The target was an HTH luxR-type domain-containing protein from a Bacillota bacterium.

Target sequence: MAQLPSPHRPNLLDQLSPREREILPLVAQGKDNREIGSILFISEKTAKNYVTSIRKKLGLKNRTQIALFALKEGIINLDDTID

Starting antibody Fv, with the heavy and light chains each numbered sequentially: VH: EVKLEESGGGLVQPGGSMKLSCAASGFTFSNHNMDWVRQSPEKGLEWVAEISSKAFGGAIHYAESVKGRFTVSRDDSKSSVYLQMNSLRAEDTGIYYCSGKDYDYWGQGTLVTVSA VL: QVVLTQSPGIMSASPGEKVTITCSASSSVSFFYWFQQKPGTSPKLWIYSTSNLASGVPARFRGSGSGTSYSLTISRMEAEDAATYYCQQYGPDSVTFGGGTKLEIK

Folding the sequences together gives this model.
């Protein structure tokens, strides 16, 4: 049974590893892979791999959809999405 | 329910070999990196090896103390990860844990004793 | 390789007492975790990404820190919190654990 998020059920966020859950809000805030790498002390290529893994696990097509998903789930606010 | 179950531990002489297995269930095994971590009274918790998911290119990394002696592998069709240990030393003695999903999941551990 | 130094090695606390365990890193880390382990059991992920409580972890636990200095705090000690706590860092070149802090109930 496919369901959109509810407060009492496992959701798509449970698919993400702890590291991916840390990276998700950064992507949603509009950080690019170089910026994420600087924040977390990882390479730009490693950051790209995490973003790709997040996108695929959530079934999303691109970074814009990741940001919309994060807003929908309350992970970030609109005030957080622009510099 | 998530379950990781290690097996294959036991007593072995120095210089010997042993293969550990870890069978996983209750999650999409192929999506997650898997690690071997060992624990002893002398060294505490010590990371041994990581084998990443296909999404991360299946990359393999070893602790310096085991490079050239241990080989990690995985079989996603059997939801299993393995650790082949060769040229065993007394300092390899410990409880070996299988762990996954960035250490969110842990098995019960299997005891490896390397002693003459 | 990043070395993690936990302090103290052993401590005791009475029920209701505030507990703080620290972990210092020899250089900056990418990801920082805490694990709880009770005798005869495997480690459990307790706090991930410095300050996020893992599933089922009581709200009295808090993680904090940045750079090279991290801590785990229990606001009010409970008997069930007696355990050994390990810090861990994950980075591009290494995965290392601290030596552990054994927390006992008085």
């Amino acid at each position: 049974m496919a369901q959109l998020p509810s407060p009492h059920r496992p959701n798509l966020l449970d698919q993400l590893s702890p590291r991916e859950r840390e990276i998700l809000p950064l992507v949603a805030q509009g950080k690019d892979n170089r910026e994420i790498g600087s924040i977390l002390f990882i390479s730009e290529k490693t950051a790209k791999n995490y973003v790709t893994s997040i996108r695929k696990k959530l079934g999303l097509k691109n970074r814009t959809q990741i940001a919309l998903f994060a807003l929908k789930e309350g992970i970030i606010n609109l005030d957080d999405t622009i510099d | 329910e998530v379950k990781l179950e290690e097996s294959g531990g036991g007593l072995v002489q120095p210089g010997g070999s042993m293969k550990l297995s870890c069978a996983a269930s209750g999650f999409t095994f192929s999506n997650h990196n898997m690690d071997w971590v060992r624990q002893s009274p002398e060294k505490g918790l010590e990371w041994v090896a990581e084998i990443s998911s296909k999404a991360f290119g299946g990359a393999i990394h070893y602790a310096e103390s085991v490079k050239g002696r241990f080989t990690v592998s995985r079989d996603d069709s059997k939801s299993s990860v393995y650790l082949q240990m060769n040229s065993l030393r007394a300092e390899d003695t410990g409880i070996y844990y299988c762990s996954g999903k960035d250490y969110d999941y842990w098995g019960q551990g299997t005891l490896v004793t390397v002693s003459a | 390789q990043v070395v993690l130094t936990q302090s103290p090695g052993i401590m005791s606390a009475s029920p209701g007492e505030k507990v703080t365990i620290t972990c210092s890193a020899s250089s900056s880390v990418s990801f920082f975790y805490w694990f709880q382990q009770k005798p005869g059991t495997s480690p459990k992920l307790w706090i991930y990404s410095t300050s996020n409580l893992a599933s089922g972890v009581p709200a009295r636990f808090r993680g904090s820190g940045s750079g090279t200095s991290y801590s785990l705090t229990i606001s009010r000690m409970e008997a069930e919190d007696a355990a050994t706590y390990y810090c861990q860092q994950y980075g591009p070149d290494s995965v290392t654990f601290g030596g552990g802090t054994k927390l006992e109930i008085k």

All structures and outcomes here were computed rather than measured, so every statement about binding is a prediction drawn from a modelled interface.

## Step 1: heavy position 57

Heavy Gly57Asp, in CDR-H2, improved the modelled interface. The glycine had made no steady contact with the target, whereas the aspartate formed a salt bridge with target Lys45. The gain probably came from placing a negative charge within reach of this lysine. The mutant became the working design.

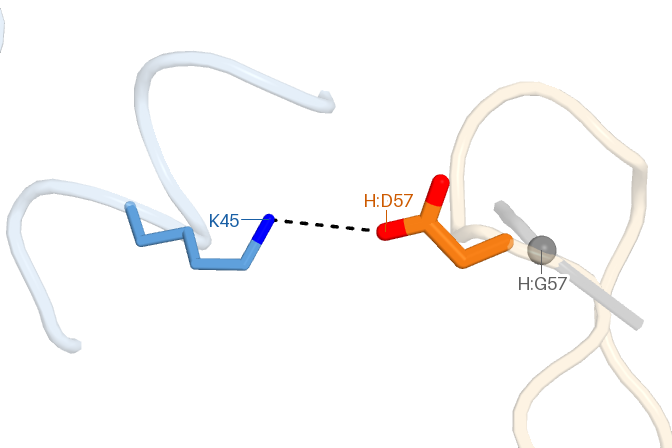
Heavy Gly57Asp beside target Lys45, with the old side chain in gray, the new one in orange and target residues in blue. Each close-up shows one of several predicted models, with close polar atoms joined by dashes; the text counts only contacts that most of the models share.

## Step 2: CDR-H2 and CDR-L1

The combination heavy Phe56Tyr + light Ser28Ala + light Ser30Arg ranked lower and was not kept. Tyr56 still lay against target Asn49 and Tyr50, adding contact with Ser53 and a hydrogen bond to Glu20, and Ala28 preserved the contact with target Phe41. Arg30 gained a salt bridge with target Glu22 but gave up the serine's hydrogen bonds to the backbone of Leu40 and Phe41. Elsewhere, heavy Asn31 lost its backbone hydrogen bond to target Lys57, and light Tyr48 lost contact with Arg21. These losses may have outweighed the gains, but no single mutation could be blamed.

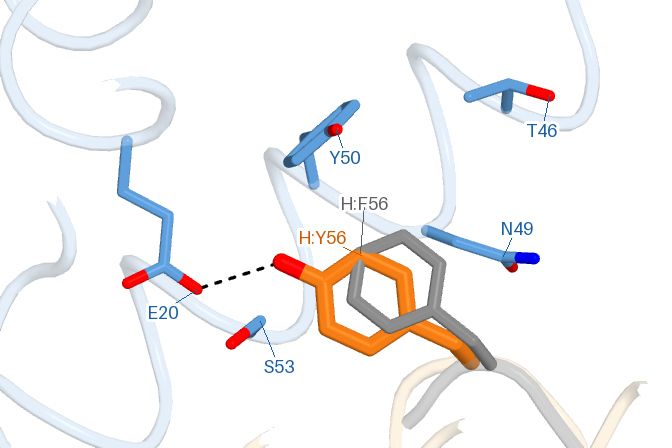
Heavy Phe56Tyr with target Glu20, Thr46, Asn49, Tyr50 and Ser53.

## Step 3: CDR-H2, CDR-H3 and the light framework

With heavy Phe56Ile + heavy Lys101Pro + light Tyr48Met, the modelled interface deteriorated sharply. Previously, Phe56 had rested on target Asn49 and Tyr50, Tyr48 had covered Pro18 and Arg21, and Lys101 had touched Ser17 and hydrogen-bonded to the backbone of Asp14. The variant could not be placed reliably on the target, so there were no new contacts to explain the result. All three mutations were dropped.

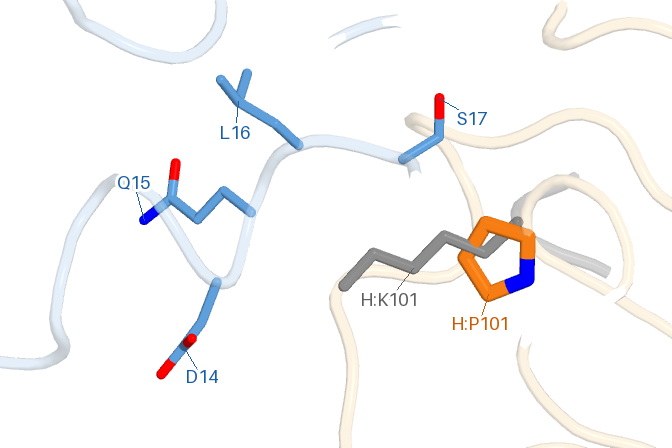
Heavy Lys101Pro with target Asp14, Gln15, Leu16 and Ser17.

## Step 4: heavy position 104

Heavy Asp104Glu, in CDR-H3, was expected to help binding. The glutamate retained the aspartate's contact with target Pro18 and added a salt bridge to Arg21, presumably because one more methylene let the same charge reach further. Light Leu45 lost contact with Pro18, an apparently affordable cost. Glu104 joined Asp57 in the working design.

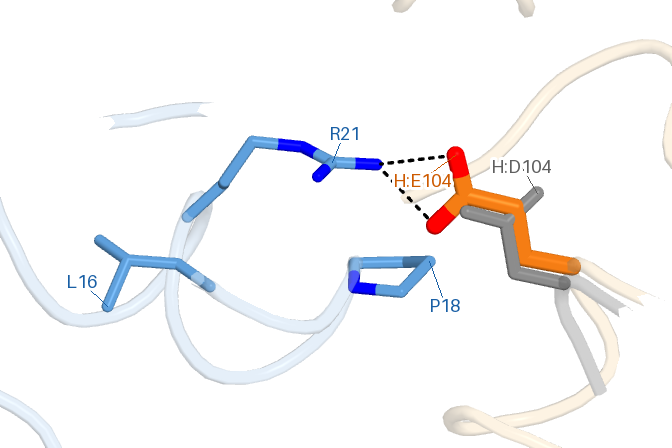
Heavy Asp104Glu with target Leu16, Pro18 and Arg21.

## Step 5: light position 30

Light Ser30Asp, in CDR-L1, ranked far lower and was discarded. The serine had hydrogen-bonded to the backbone of target Leu40 and Phe41, and the mutant gave no trustworthy binding geometry. One possible reason is that a charged aspartate cannot donate a hydrogen bond as a hydroxyl can, and would be repelled by backbone carbonyl oxygens.

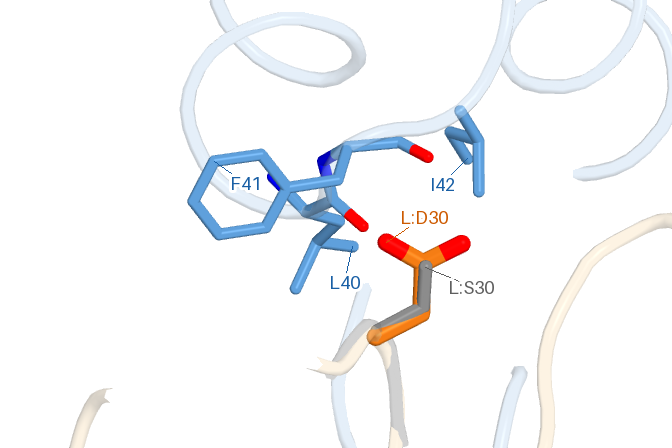
Light Ser30Asp, laid onto the earlier design's pose, with target Leu40, Phe41 and Ile42.

## Step 6: light position 30

Light Ser30Ala was expected to hurt binding, and the serine stayed. Alanine only grazed target Leu40, Phe41 and Ile42, and the hydrogen bonds to the backbone were gone. Because alanine is essentially serine without its hydroxyl, the comparison suggested that this group mattered and that small size alone was insufficient.

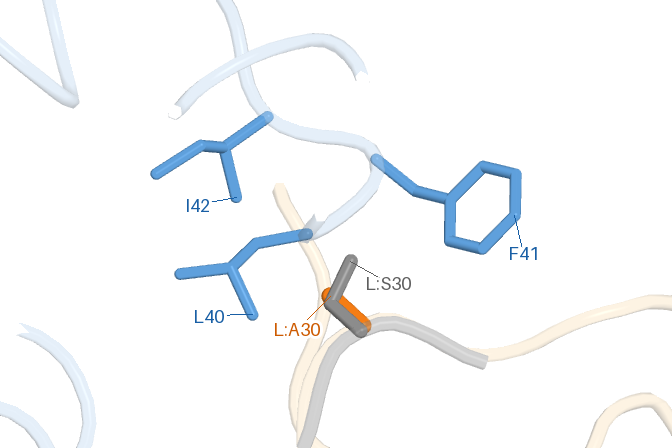
Light Ser30Ala with target Leu40, Phe41 and Ile42.

## Step 7: light position 49

The modelled interface deteriorated greatly with light Ser49Ile, in CDR-L2, so the mutation was rejected. Serine had sat against target Glu22 and hydrogen-bonded to it. Isoleucine spread across Pro18, Arg19 and Glu22 but could not supply that bond. Broader contact was probably a poor exchange for leaving a carboxylate against a nonpolar side chain.

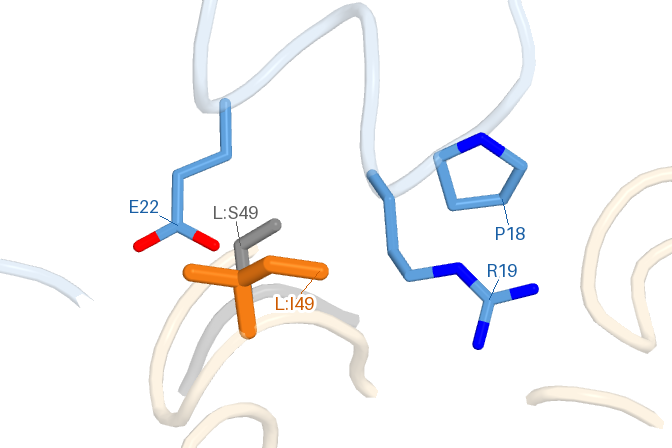
Light Ser49Ile with target Pro18, Arg19 and Glu22.

## Step 8: heavy position 101

Heavy Lys101Ser ranked lower and was not adopted. The lysine had contacted target Ser17 and hydrogen-bonded to the backbone of Asp14, although it lay near the like charge of Arg21. Serine removed that charge but only brushed Ser17 and Pro18. Heavy Ala55 gained contact with target Ser53, and heavy Asp102 a hydrogen bond to the Arg19 backbone. However, heavy Glu50 lost its salt bridge to Arg19, heavy Asn31 its bond to Lys57, and light Phe31 its contact with Ile23. The lysine's reach appeared to be worth more than relief from repulsion.

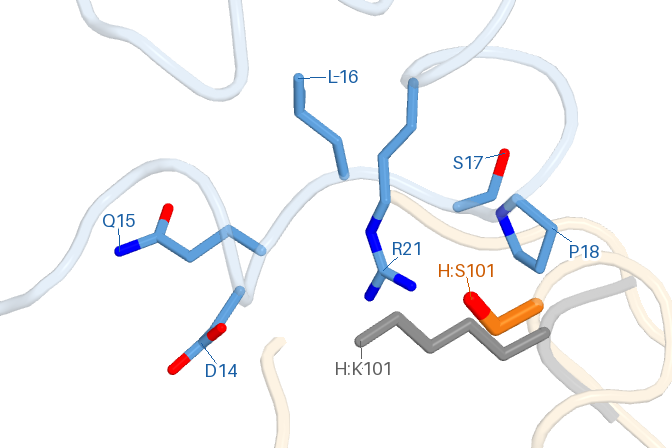
Heavy Lys101Ser with target Asp14, Gln15, Leu16, Ser17, Pro18 and Arg21.

## Step 9: heavy positions 55, 56 and 101

Together, heavy Ala55Val + heavy Phe56Leu + heavy Lys101Ala were expected to hurt binding considerably. Where Ala55 had scarcely met the target, Val55 lay against Thr52, Ser53 and Lys56, and Leu56 kept the contacts with Asn49 and Tyr50. Heavy Asp57 gained a hydrogen bond to target Asn49, and heavy Asp102 one to the Arg19 backbone. Ala101, however, lost the bond to Asp14 and made only glancing contact with Ser17 and Pro18. That loss was a plausible cause, though this step did not isolate it. The working design was unchanged.

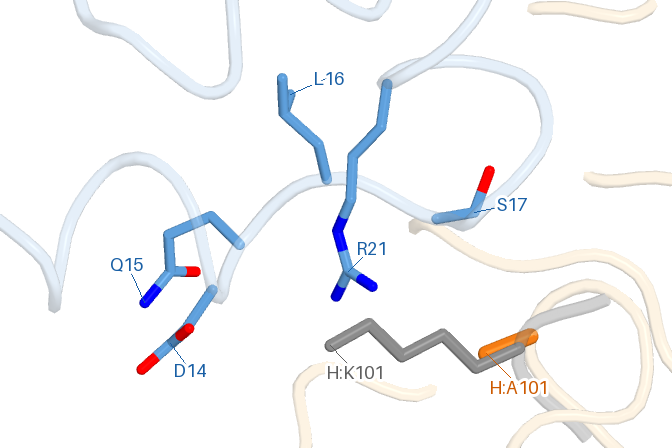
Heavy Lys101Ala with target Asp14, Gln15, Leu16, Ser17 and Arg21.

## Step 10: light position 30

Light Ser30Tyr ranked much lower and was set aside. The ring contacted target Glu22, Ile39, Leu40 and Phe41, but the backbone hydrogen bonds disappeared, and light Ser28 lost contact with Phe41. Tyrosine also has a hydroxyl, but probably held it too far out to replace the serine's.

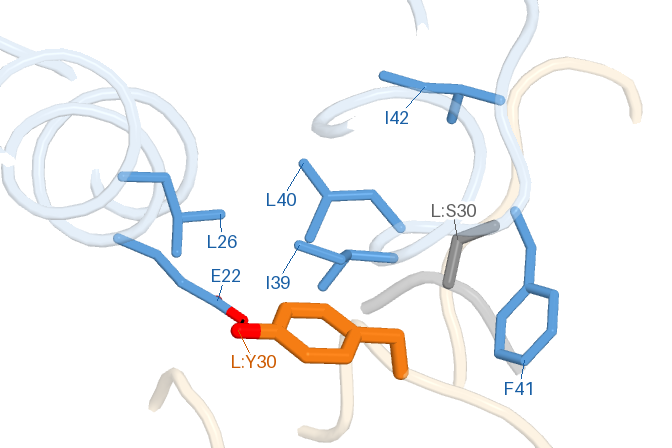
Light Ser30Tyr with target Glu22, Leu26, Ile39, Leu40, Phe41 and Ile42.

## Step 11: light position 30

Light Ser30Met caused a large deterioration in the modelled interface and was not retained. Methionine rested on target Leu40 and Phe41 without bonding to their backbone. Heavy Asp102 gained a hydrogen bond to the Arg19 backbone, while light Phe31 lost contact with Ile23. Even a flexible hydrophobic side chain seemed unable to compensate for the serine's polar interactions.

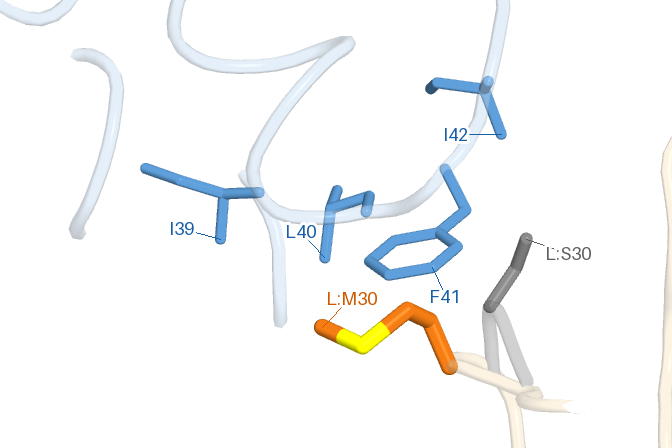
Light Ser30Met with target Ile39, Leu40, Phe41 and Ile42.

## Step 12: light position 30

Light Ser30Leu was expected to hurt binding severely, and Ser30 remained. Leucine contacted only target Leu40 and lacked the serine's hydrogen bonds. Heavy Asp102 again bonded to the Arg19 backbone, but light Ser28 lost Phe41 and light Phe31 lost both Ile23 and Leu40. Added bulk may have displaced the loop, which would help explain why leucine fared worse than alanine.

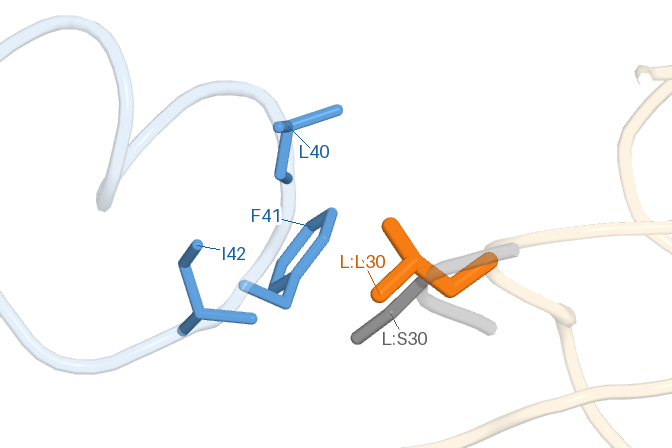
Light Ser30Leu with target Leu40, Phe41 and Ile42.

## Step 13: heavy positions 32, 55 and 56

Heavy His32Asn + heavy Ala55Val + heavy Phe56Leu improved the modelled interface, and all three entered the working design. In CDR-H1, His32 had only skimmed target Gln15, Ser17 and Lys57, whereas Asn32 hydrogen-bonded to Lys57 as heavy Asn31 lost its hold on that residue. Val55 settled against target Thr52 and Ser53, and Leu56 maintained the contacts with Asn49 and Tyr50. Heavy Asp57 added a hydrogen bond to Asn49, and light Leu45 regained Pro18, although light Phe31 lost Ile23.

The credit could not be divided among the mutations. Val55 and Leu56 had also been present in step 9, so they were evidently acceptable when accompanied by Asn32 and Lys101.

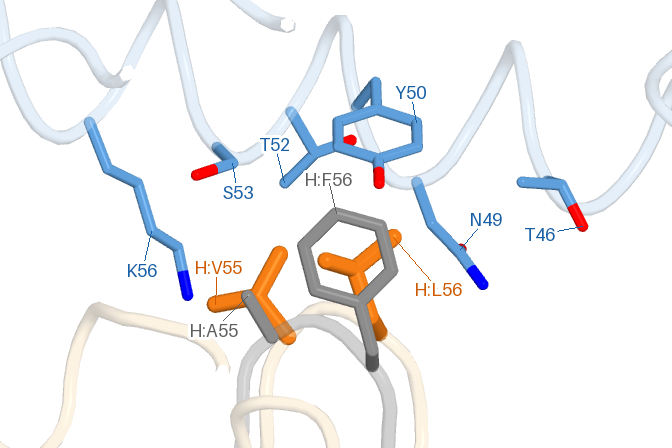
Heavy Phe56Leu and heavy Ala55Val with target Thr46, Asn49, Tyr50, Thr52, Ser53 and Lys56.

## Step 14: heavy position 101

On its own, heavy Lys101Ala ranked far lower and was rejected. Alanine lost the hydrogen bond to the backbone of target Asp14 and hardly reached Ser17 and Pro18. This supported the inference that the same mutation had contributed to the decline in step 9. As with serine, a short side chain apparently could not span the gap, though the contacts did not explain why the decline was larger with alanine.

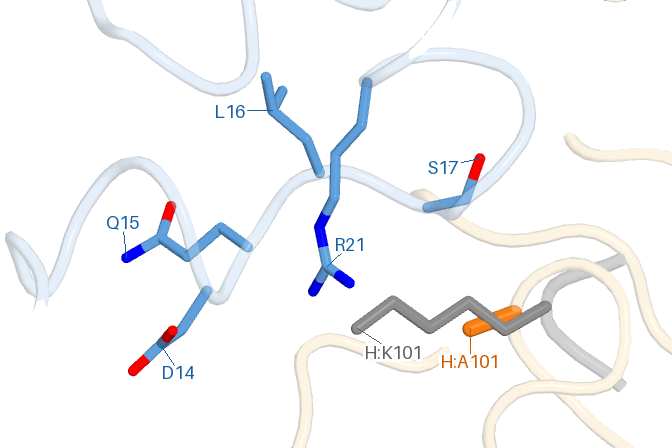
Heavy Lys101Ala with target Asp14, Gln15, Leu16, Ser17 and Arg21.

## Step 15: heavy position 31

Heavy Asn31Gln left the modelled interface essentially unchanged, and the asparagine was kept. It had only marginal contact with target Ser53 and Lys57, while the longer glutamine lay against Lys57. That contact brought no hydrogen bond and seemed to add little, perhaps because heavy Asn32 already engaged the lysine.

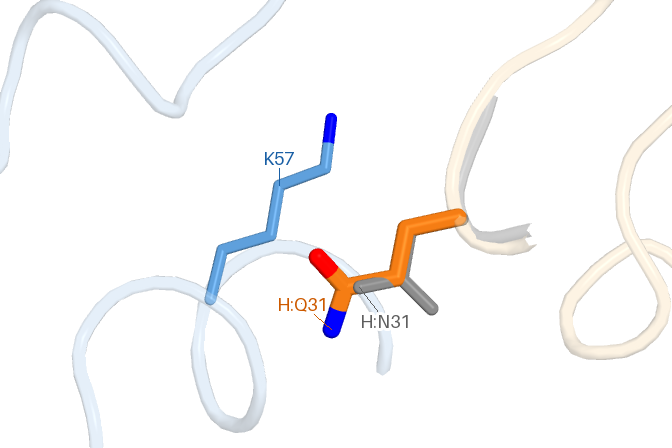
Heavy Asn31Gln with target Lys57.

## Step 16: heavy position 50

The modelled interface deteriorated with heavy Glu50Lys, in CDR-H2, and the mutation was dropped. The glutamate's salt bridge with target Arg19 gave way to two positive charges close together, and light Tyr90 lost its hydrogen bond to the same arginine. Reversing the charge had probably both removed an attraction and unsettled the neighbouring interaction.

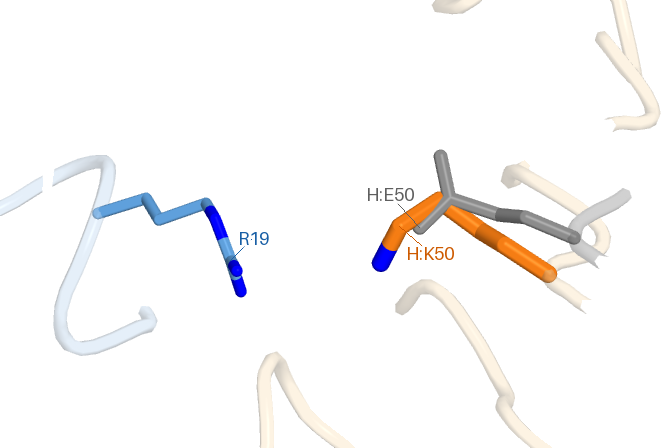
Heavy Glu50Lys with target Arg19.

## The resulting design and the target's preferences

The best design was that of step 13, which carried heavy His32Asn + Ala55Val + Phe56Leu + Gly57Asp + Asp104Glu and an unchanged light chain. It ranked far higher than the start, and its interface was predicted with confidence.

Its sequence was: VH: EVKLEESGGGLVQPGGSMKLSCAASGFTFSNNNMDWVRQSPEKGLEWVAEISSKVLDGAIHYAESVKGRFTVSRDDSKSSVYLQMNSLRAEDTGIYYCSGKDYEYWGQGTLVTVSA VL: QVVLTQSPGIMSASPGEKVTITCSASSSVSFFYWFQQKPGTSPKLWIYSTSNLASGVPARFRGSGSGTSYSLTISRMEAEDAATYYCQQYGPDSVTFGGGTKLEIK

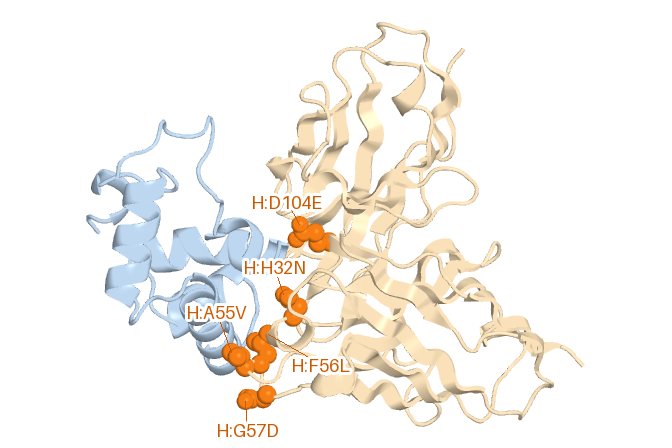
The whole final complex, with the target in pale blue, the binder in pale orange and the side chains that differ from the start as orange spheres.

The predictions favored acidic side chains opposite the target's basic residues: heavy Asp57 for Lys45, heavy Glu104 for Arg21 and heavy Glu50 for Arg19. Heavy Asp102 and light Tyr90 also engaged Arg19, though neither was mutated. Heavy position 101 was an exception, where a long lysine reaching the Asp14 backbone was preferred to shorter residues despite nearby Arg21.

On the light chain, the predictions favored small hydroxyl-bearing residues: Ser30, which in the final model bonded to the backbone of target Leu40, and Ser49, which bonded to Glu22. Larger side chains provided the surrounding contact, with light Phe31 on target Arg19, Glu22 and Leu40, and light Leu45 and Tyr48 on Pro18. Heavy Val55 and Leu56 covered the target helix from Asn49 to Ser53, and heavy Asn32 bonded to Lys57, but these three were supported only as a group.

The predictions argued against a positive charge at heavy position 50, a short side chain at heavy position 101, an acidic residue or alanine at light position 30, and hydrophobic bulk at light position 30 or 49. At these two serines, preserving a well-placed hydrogen bond was favored over touching more of the target.